Designing a nanobody against a DUF5063 domain-containing protein

Target, a DUF5063 domain-containing protein from Cystobacterineae: MTRKDILEAVKRFVGVLDEQSHIEDREGALRAALDRLALAYHFAAVPFDQTKHPDAPRADYWSLRECIAPLFPALGLYNEALHIVDKVGESELSIGDAIDDLTDIAMDLHSVLFRWENTSEEDALWHFRFGFETHWGLHLRSLQLYLHQRAF

Starting nanobody (VHH): QVQLVESGGGSVQAGGSLRLSCAASGSLSSFATLGWFRQAPGKEREGVAALKTVTGYAYYANSVKGRFTVSLDNAKNTVYLQMNSLKPEDTALYYCAASKIRSLSFYPPGYYDYWGQGTQVTVSA

A model of the two together, with the target as the first chain:
């Protein structure tokens, strides 16, 4: 994937969450968009940009969640294990929230799009990778398992 | 049954700082989300900050963003709310809360099943 392909993967995901878009199978489009975002991570390798850039504006979580939730009326809470890597067979249950997953991914990726247009491609790609490793990637992977079991 | 106990409340002048602590009878890292809420007299309880325990990711209400910081110290089994640049409108009873739901949403109210009794914060003009 080129840098342009990574940008298009981000825009495709954001487009699935746009209430102005008409999408016949929105959950199917979402599954495909999430796969392409995960693939895009492996092509987003850039050195850390030490240039001081302005911070990206952060979307208001509640406002964004309110826009997303009506697009996916069938999505909701789901079962997960709190600890995956350790405590095998003894991990406590936790509860995922599919609309929270979408909101968290969208908040981070809107920040990436802002940086792409207003700072640099390297700054945007670095935050894309960093956010996947530390925040929105976990949401993506949890959401993917939930969507898979819903579909099949 | 997990019990949450807040401490560190008190009276302070506007512009001052306080650090609230929340201790638990069980491991705080066993919850997916930790939160701080507040309730002023005659008002609805409102979310202040939320922290995802596995990642450390935090979210803040717009009214406190840039002034308040939530953190978890796993070694001390304590969640903190550092409150800087305090204003009279920050006067409230502050509650620690915990949830098994991995969500930054302060609503619906049922997302948080475990609550402390609260600690009073009073900010004078």
């Amino acid at each position: 994937m080129t840098r342009k392909d990574i940008l298009e993967a981000v825009k495709r995901f954001v487009g699935v969450l746009d209430e102005q878009s008409h999408i016949e199978d929105r959950e199917g489009a979402l599954r495909a968009a999430l796969d392409r975002l995960a693939l895009a991570y492996h092509f987003a390798a850039v050195p850390f940009d030490q240039t001081k850039h302005p911070d990206a504006p952060r979307a208001d979580y509640w406002s964004l969640r309110e826009c997303i939730a009506p697009l996916f009326p069938a999505l909701g809470l789901y079962n997960e294990a709190l600890h995956i890597v350790d405590k095998v067979g003894e991990s406590e249950l936790s509860i995922g929230d599919a609309i929270d997953d979408l909101t968290d991914i969208a908040m981070d990726l809107h920040s990436v799009l802002f940086r792409w247009e207003n700072t640099s491609e390297e700054d945007a790609l670095w935050h894309f990778r960093f956010g996947f490793e530390t925040h929105w990637g976990l949401h993506l992977r949890s959401l993917q398992l939930y969507l898979h079991q819903r579909a099949f | 049954q997990v019990q949450l106990v807040e401490s560190g409340g008190g009276s302070v002048q506007a512009g001052g700082s306080l650090r609230l602590s929340c201790a638990a009878s069980g491991s705080l890292s066993s919850f997916a989300t930790l939160g701080w809420f507040r309730q002023a007299p005659g008002k609805e309880r409102e979310g202040v900050a939320a922290l995802k325990t596995v990642t450390g990711y935090a979210y803040y209400a717009n009214s406190v963003k840039g002034r308040f910081t939530v953190s978890l110290d796993n070694a001390k089994n304590t969640v903190y709310l550092q409150m800087n640049s305090l204003k009279p409108e920050d006067t409230a009873l502050y509650y620690c809360a915990a949830s098994k739901i991995r969500s930054l949403s302060f609503y619906p109210p049922g997302y948080y099943d475990y609550w402390g009794q609260g600690t009073q914060v009073t900010v004078s003009a």

The target site combines helices bearing Tyr61, Asp100, Asp104 and Leu138, strands bearing Leu77, Glu80, Ile95 and Asp97, and loops bearing Arg58, Leu82 and His135. All structures and binding effects here are computed and would need confirming by experiment.

Each design makes replacements in the reference, the best binder so far. Numbering runs sequentially along each chain and follows no antibody scheme.

Binder Ile101 rests against target Ile95, while binder Pro108 has no steady contact. Do p.Ile101Phe and p.Pro108Ile, both in CDR3, weaken or strengthen the grip?

Result: They weaken the predicted grip. Phe101 reaches target Leu77 as well as Ile95, Ile108 meets target Trp62, and the backbone of binder Ser29 hydrogen-bonds to target His83. These added contacts do not explain the loss.

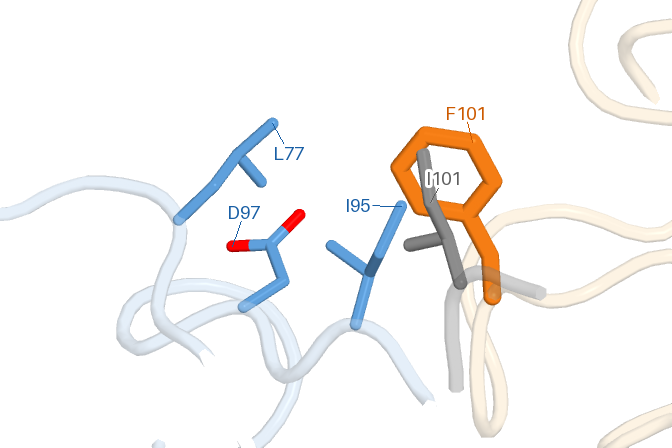
p.Ile101Phe beside target Leu77, Ile95 and Asp97, with the old side chain gray, the new one orange and target residues blue. Throughout, dashed lines are the polar contacts of just the one model drawn; the text follows the consensus of the predictions, so the two can differ.

In CDR2, Tyr57 hydrogen-bonds to target Arg58 and lies against His135. Does p.Tyr57Phe disrupt association with the target?

Result: Yes, predicted association suffers. Phe57 only grazes target Thr134, suggesting that the hydroxyl helps seat the ring.

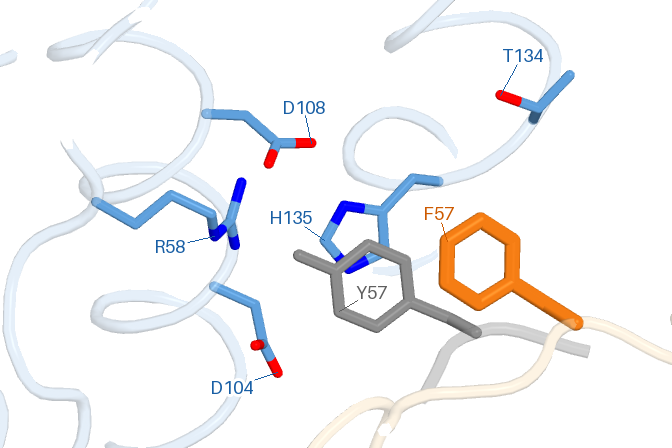
p.Tyr57Phe with target Arg58, Thr134 and His135.

Binder Tyr59 brushes target Arg58, and binder Ile101 rests on target Ile95. Do p.Tyr59Gln and p.Ile101Phe undermine what the reference does well?

Result: No, they are predicted to build on it, and this design becomes the reference. Gln59 has no steady contact, while Phe101 spans target Leu77 and Ile95. Covering more of that hydrophobic patch may help, but neither replacement can be credited alone.

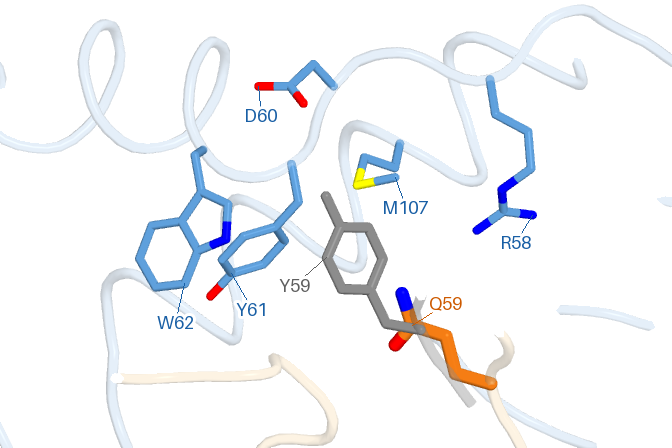
p.Tyr59Gln near target Arg58, Tyr61 and Trp62.

In CDR3, Tyr107 leans on target Trp62 and hydrogen-bonds to Arg65. Is p.Tyr107Leu expected to strengthen, weaken or preserve binding?

Result: It weakens binding, by this estimate. Leu107 keeps no steady contact, although binder Ser105 gains a hydrogen bond to target Asp104. Leucine probably lacks the reach and flat face of an aromatic ring.

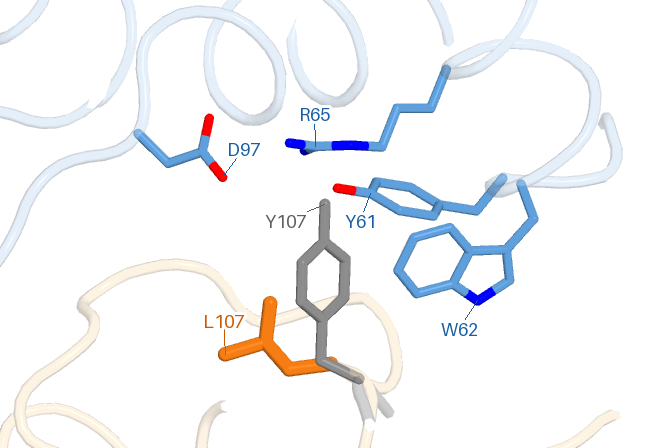
p.Tyr107Leu with target Tyr61, Trp62 and Arg65.

Binder Phe101 covers target Leu77 and Ile95. In the model, does p.Phe101His tighten or loosen the complex?

Result: Neither; the modelled complex is about as tight, and the reference stands. His101 keeps target Ile95 and trades Leu77 for Asp97, so this position seems to tolerate a more polar ring.

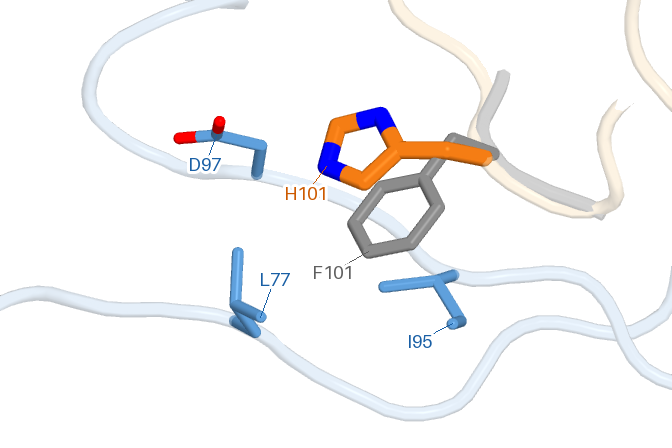
p.Phe101His beside target Leu77, Ile95 and Asp97.

In CDR1, Phe31 makes only glancing contact with target Leu82. Does p.Phe31Asp weaken or strengthen the grip?

Result: It greatly weakens the predicted grip. The variant cannot be placed reliably on the target, so its contacts are unknown. Phe31 may support the binder's own loops in a way a small, charged residue cannot.

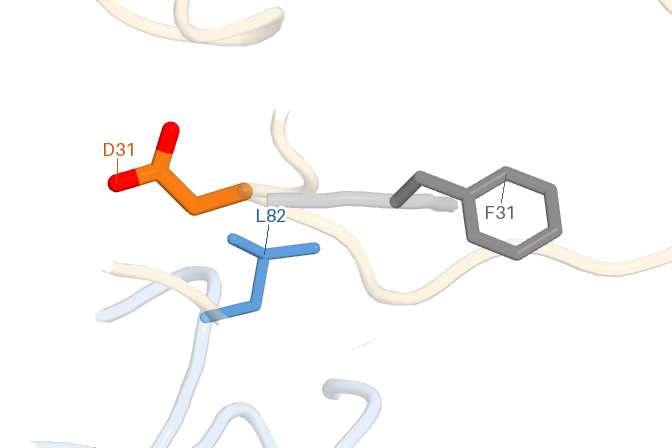
p.Phe31Asp near target Leu82, with the variant laid onto the earlier design's pose.

Binder Arg102 forms salt bridges with target Glu80 and Asp101 and hydrogen-bonds to Tyr78 and the Ile95 backbone. Binder Tyr107 engages target Trp62 and Arg65. Do p.Arg102Lys and p.Tyr107Phe disrupt association?

Result: No, predicted association is essentially unaffected, and the reference stays. Lys102 keeps target Glu80 and the backbone pairing, loses Tyr78 and Asp101, and hydrogen-bonds to Ser142. Phe107 nestles against target Tyr61, Trp62 and Asp100. A positive charge and a ring may suffice, though opposing effects could also cancel.

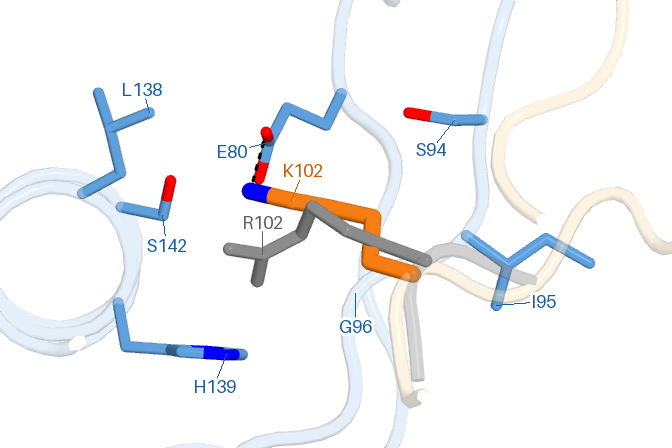
p.Arg102Lys among target Glu80, Ile95 and Ser142.

In CDR3, Ser103 sits against target Asp100 and hydrogen-bonds to it. Does p.Ser103Asp undermine the reference?

Result: Yes, predicted binding falls sharply. Asp103 brings a negative charge close to target Asp100 and Asp104, probably exchanging a hydrogen bond for repulsion.

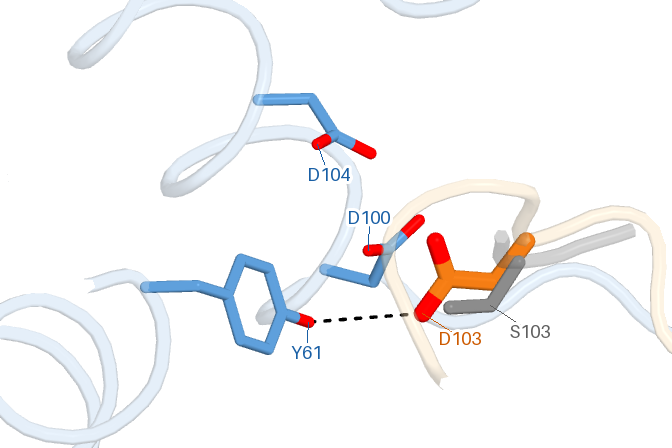
p.Ser103Asp with target Tyr61, Asp100 and Asp104.

Val54 in CDR2 presses on target Leu82, and Phe106 in CDR3 skims target Trp62. Are p.Val54Ala and p.Phe106Ala expected to strengthen, weaken or preserve binding?

Result: They weaken it, by this estimate. Ala54 scarcely reaches Leu82, and Ala106 has no steady contact. Lost hydrophobic surface is a likely cause, at either position or both.

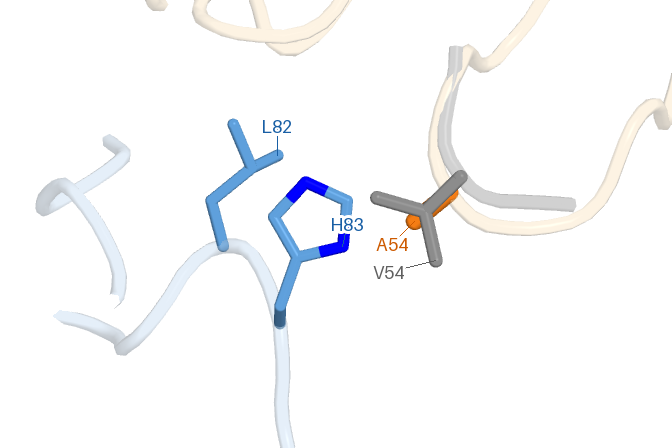
p.Val54Ala beside target Leu82 and His83.

In CDR3, Pro108 now rests on target Trp62, while Gly110 has no steady partner. In the model, do p.Pro108Ile and p.Gly110Glu tighten or loosen the complex?

Result: They tighten the modelled complex, and both join the reference. Ile108 keeps the Trp62 contact, Glu110 finds no lasting partner, and binder Tyr107 settles against target Tyr61. The loop may sit differently, but credit is unclear, especially as p.Pro108Ile also appears in the poorer first design.

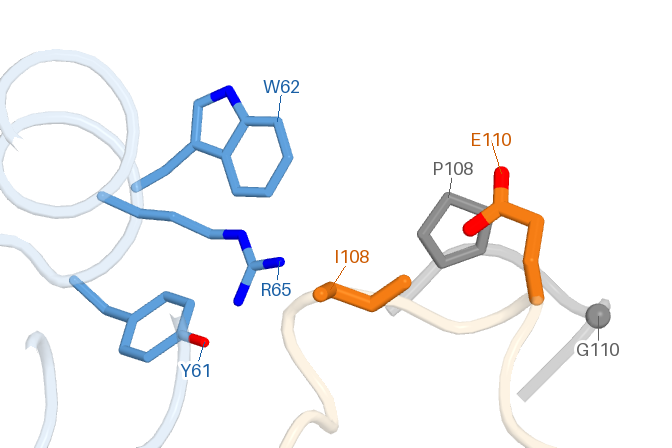
p.Pro108Ile and p.Gly110Glu near target Tyr61, Trp62 and Arg65.

In this reference, binder Tyr57 lies against target His135. Does p.Tyr57Leu disrupt association?

Result: Yes, predicted association is severely disrupted. Leu57 still meets His135, so the contacts do not explain the drop. Taken with p.Tyr57Phe, it suggests that both ring and hydroxyl matter.

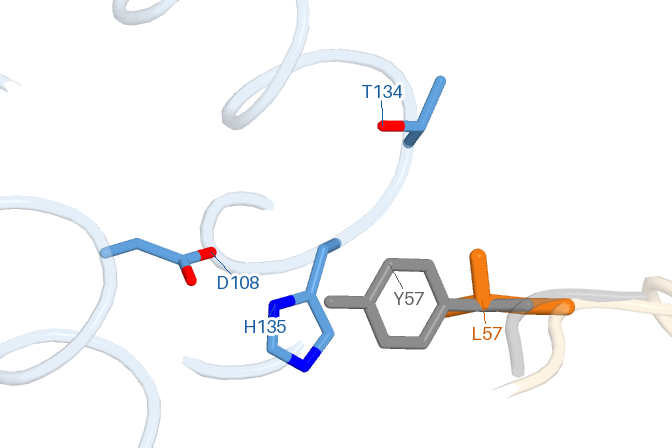
p.Tyr57Leu with target Asp108, Thr134 and His135.

Binder Tyr107 leans on target Tyr61. Does p.Tyr107Gly undermine what the reference does well?

Result: Yes, it undermines predicted binding. Gly107 has no side chain to maintain the contact, which again points to a preference for an aromatic ring.

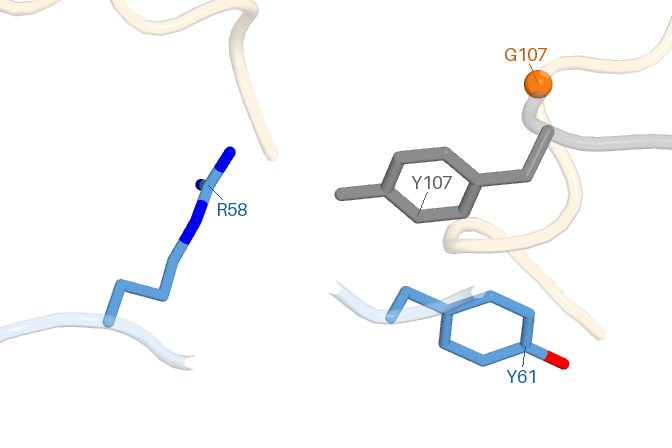
p.Tyr107Gly near target Arg58 and Tyr61.

In CDR2, Lys52 hydrogen-bonds to target His139. Is p.Lys52Tyr expected to strengthen, weaken or preserve binding?

Result: It strengthens binding greatly, by this estimate, and joins the reference. Tyr52 lies across target His135 and Leu138. Binder Tyr57, Gln59 and Arg102 gain contact with target Phe130, His135 and Leu138 respectively, while binder Ser103 fits less closely against target Asp100. The ring probably fills this partly hydrophobic surface better than a flexible lysine and helps seat its neighbours.

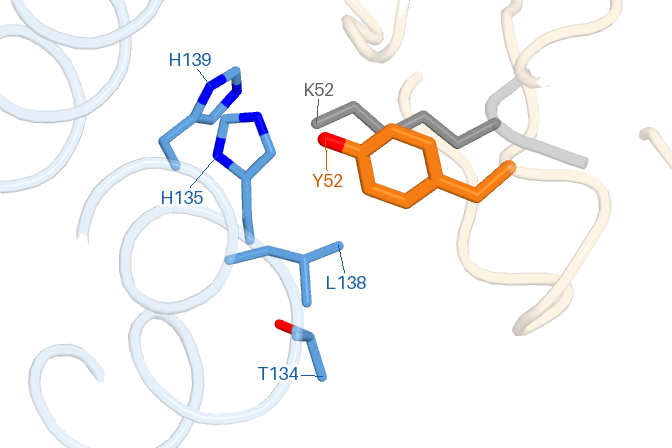
p.Lys52Tyr among target His135, Leu138 and His139.

Binder Tyr52 covers target His135 and Leu138, and Leu104 in CDR3 also meets His135. In the model, do p.Tyr52Leu and p.Leu104Phe tighten or loosen the complex?

Result: They loosen the modelled complex greatly. Leu52 only grazes Leu138, while Phe104 retains His135. Binder Gln59 leaves His135, and binder Ser103 and Tyr107 lose hydrogen bonds to target Asp104 and Arg58. Losing the Tyr52 ring is a plausible cause, though the bulk of Phe104 could contribute.

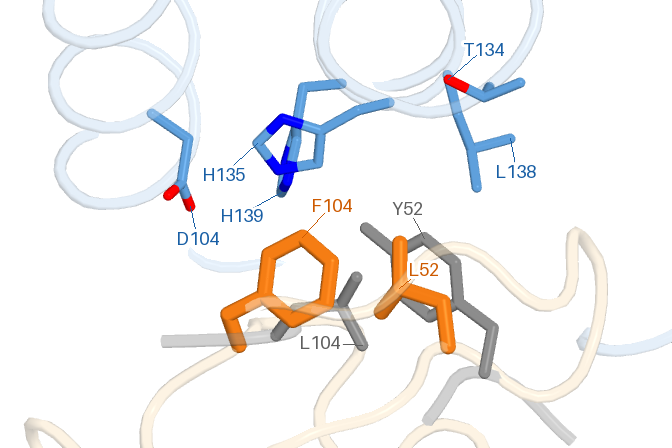
p.Tyr52Leu and p.Leu104Phe with target Asp104, His135 and Leu138.

In CDR3, Tyr111 hydrogen-bonds to target Asp97 and lies along it and Asp100. Does p.Tyr111Ser weaken or strengthen the grip?

Result: It greatly weakens the predicted grip. Ser111 has no steady contact; it keeps a hydroxyl but is probably too short to deliver it.

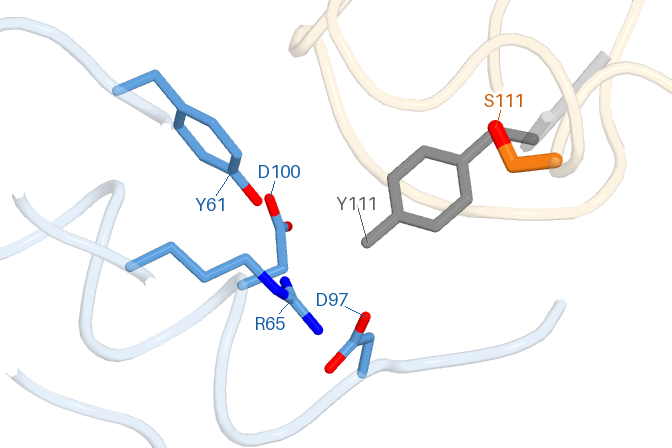
p.Tyr111Ser near target Asp97 and Asp100.

The best design overall carries p.Lys52Tyr, p.Tyr59Gln, p.Ile101Phe, p.Pro108Ile and p.Gly110Glu. It is predicted to bind far better than the start, with a confidently modelled interface.

Final sequence: QVQLVESGGGSVQAGGSLRLSCAASGSLSSFATLGWFRQAPGKEREGVAALYTVTGYAQYANSVKGRFTVSLDNAKNTVYLQMNSLKPEDTALYYCAASKFRSLSFYIPEYYDYWGQGTQVTVSA

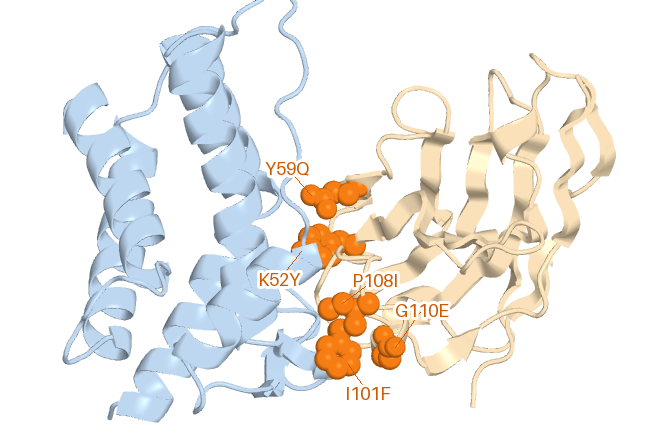
The whole final complex, with the target pale blue, the binder pale orange and side chains that differ from the start as orange spheres.

What does this target want from a binder? In CDR2, the predictions favor tyrosines at 52 and 57 around target His135, and probably hydrophobic bulk at 54 against target Leu82.

In CDR3, they favor backbone pairing of positions 100 and 102 with target Ile95, a positive charge at 102 for target Glu80, and serine at 103 beside target Asp100 and Asp104. An aromatic ring suits 107, near target Tyr61, and tyrosine suits 111, reaching target Asp97. Phenylalanine and histidine serve similarly at 101. Binder Gln59 with Phe101, and Ile108 with Glu110, are supported as improvements only in pairs.

The predictions argue against a negative charge at binder position 103, against shrinking the aromatic residues at 52, 57, 107 or 111, and against assuming that a residue with little target contact, such as binder Phe31, is free to change.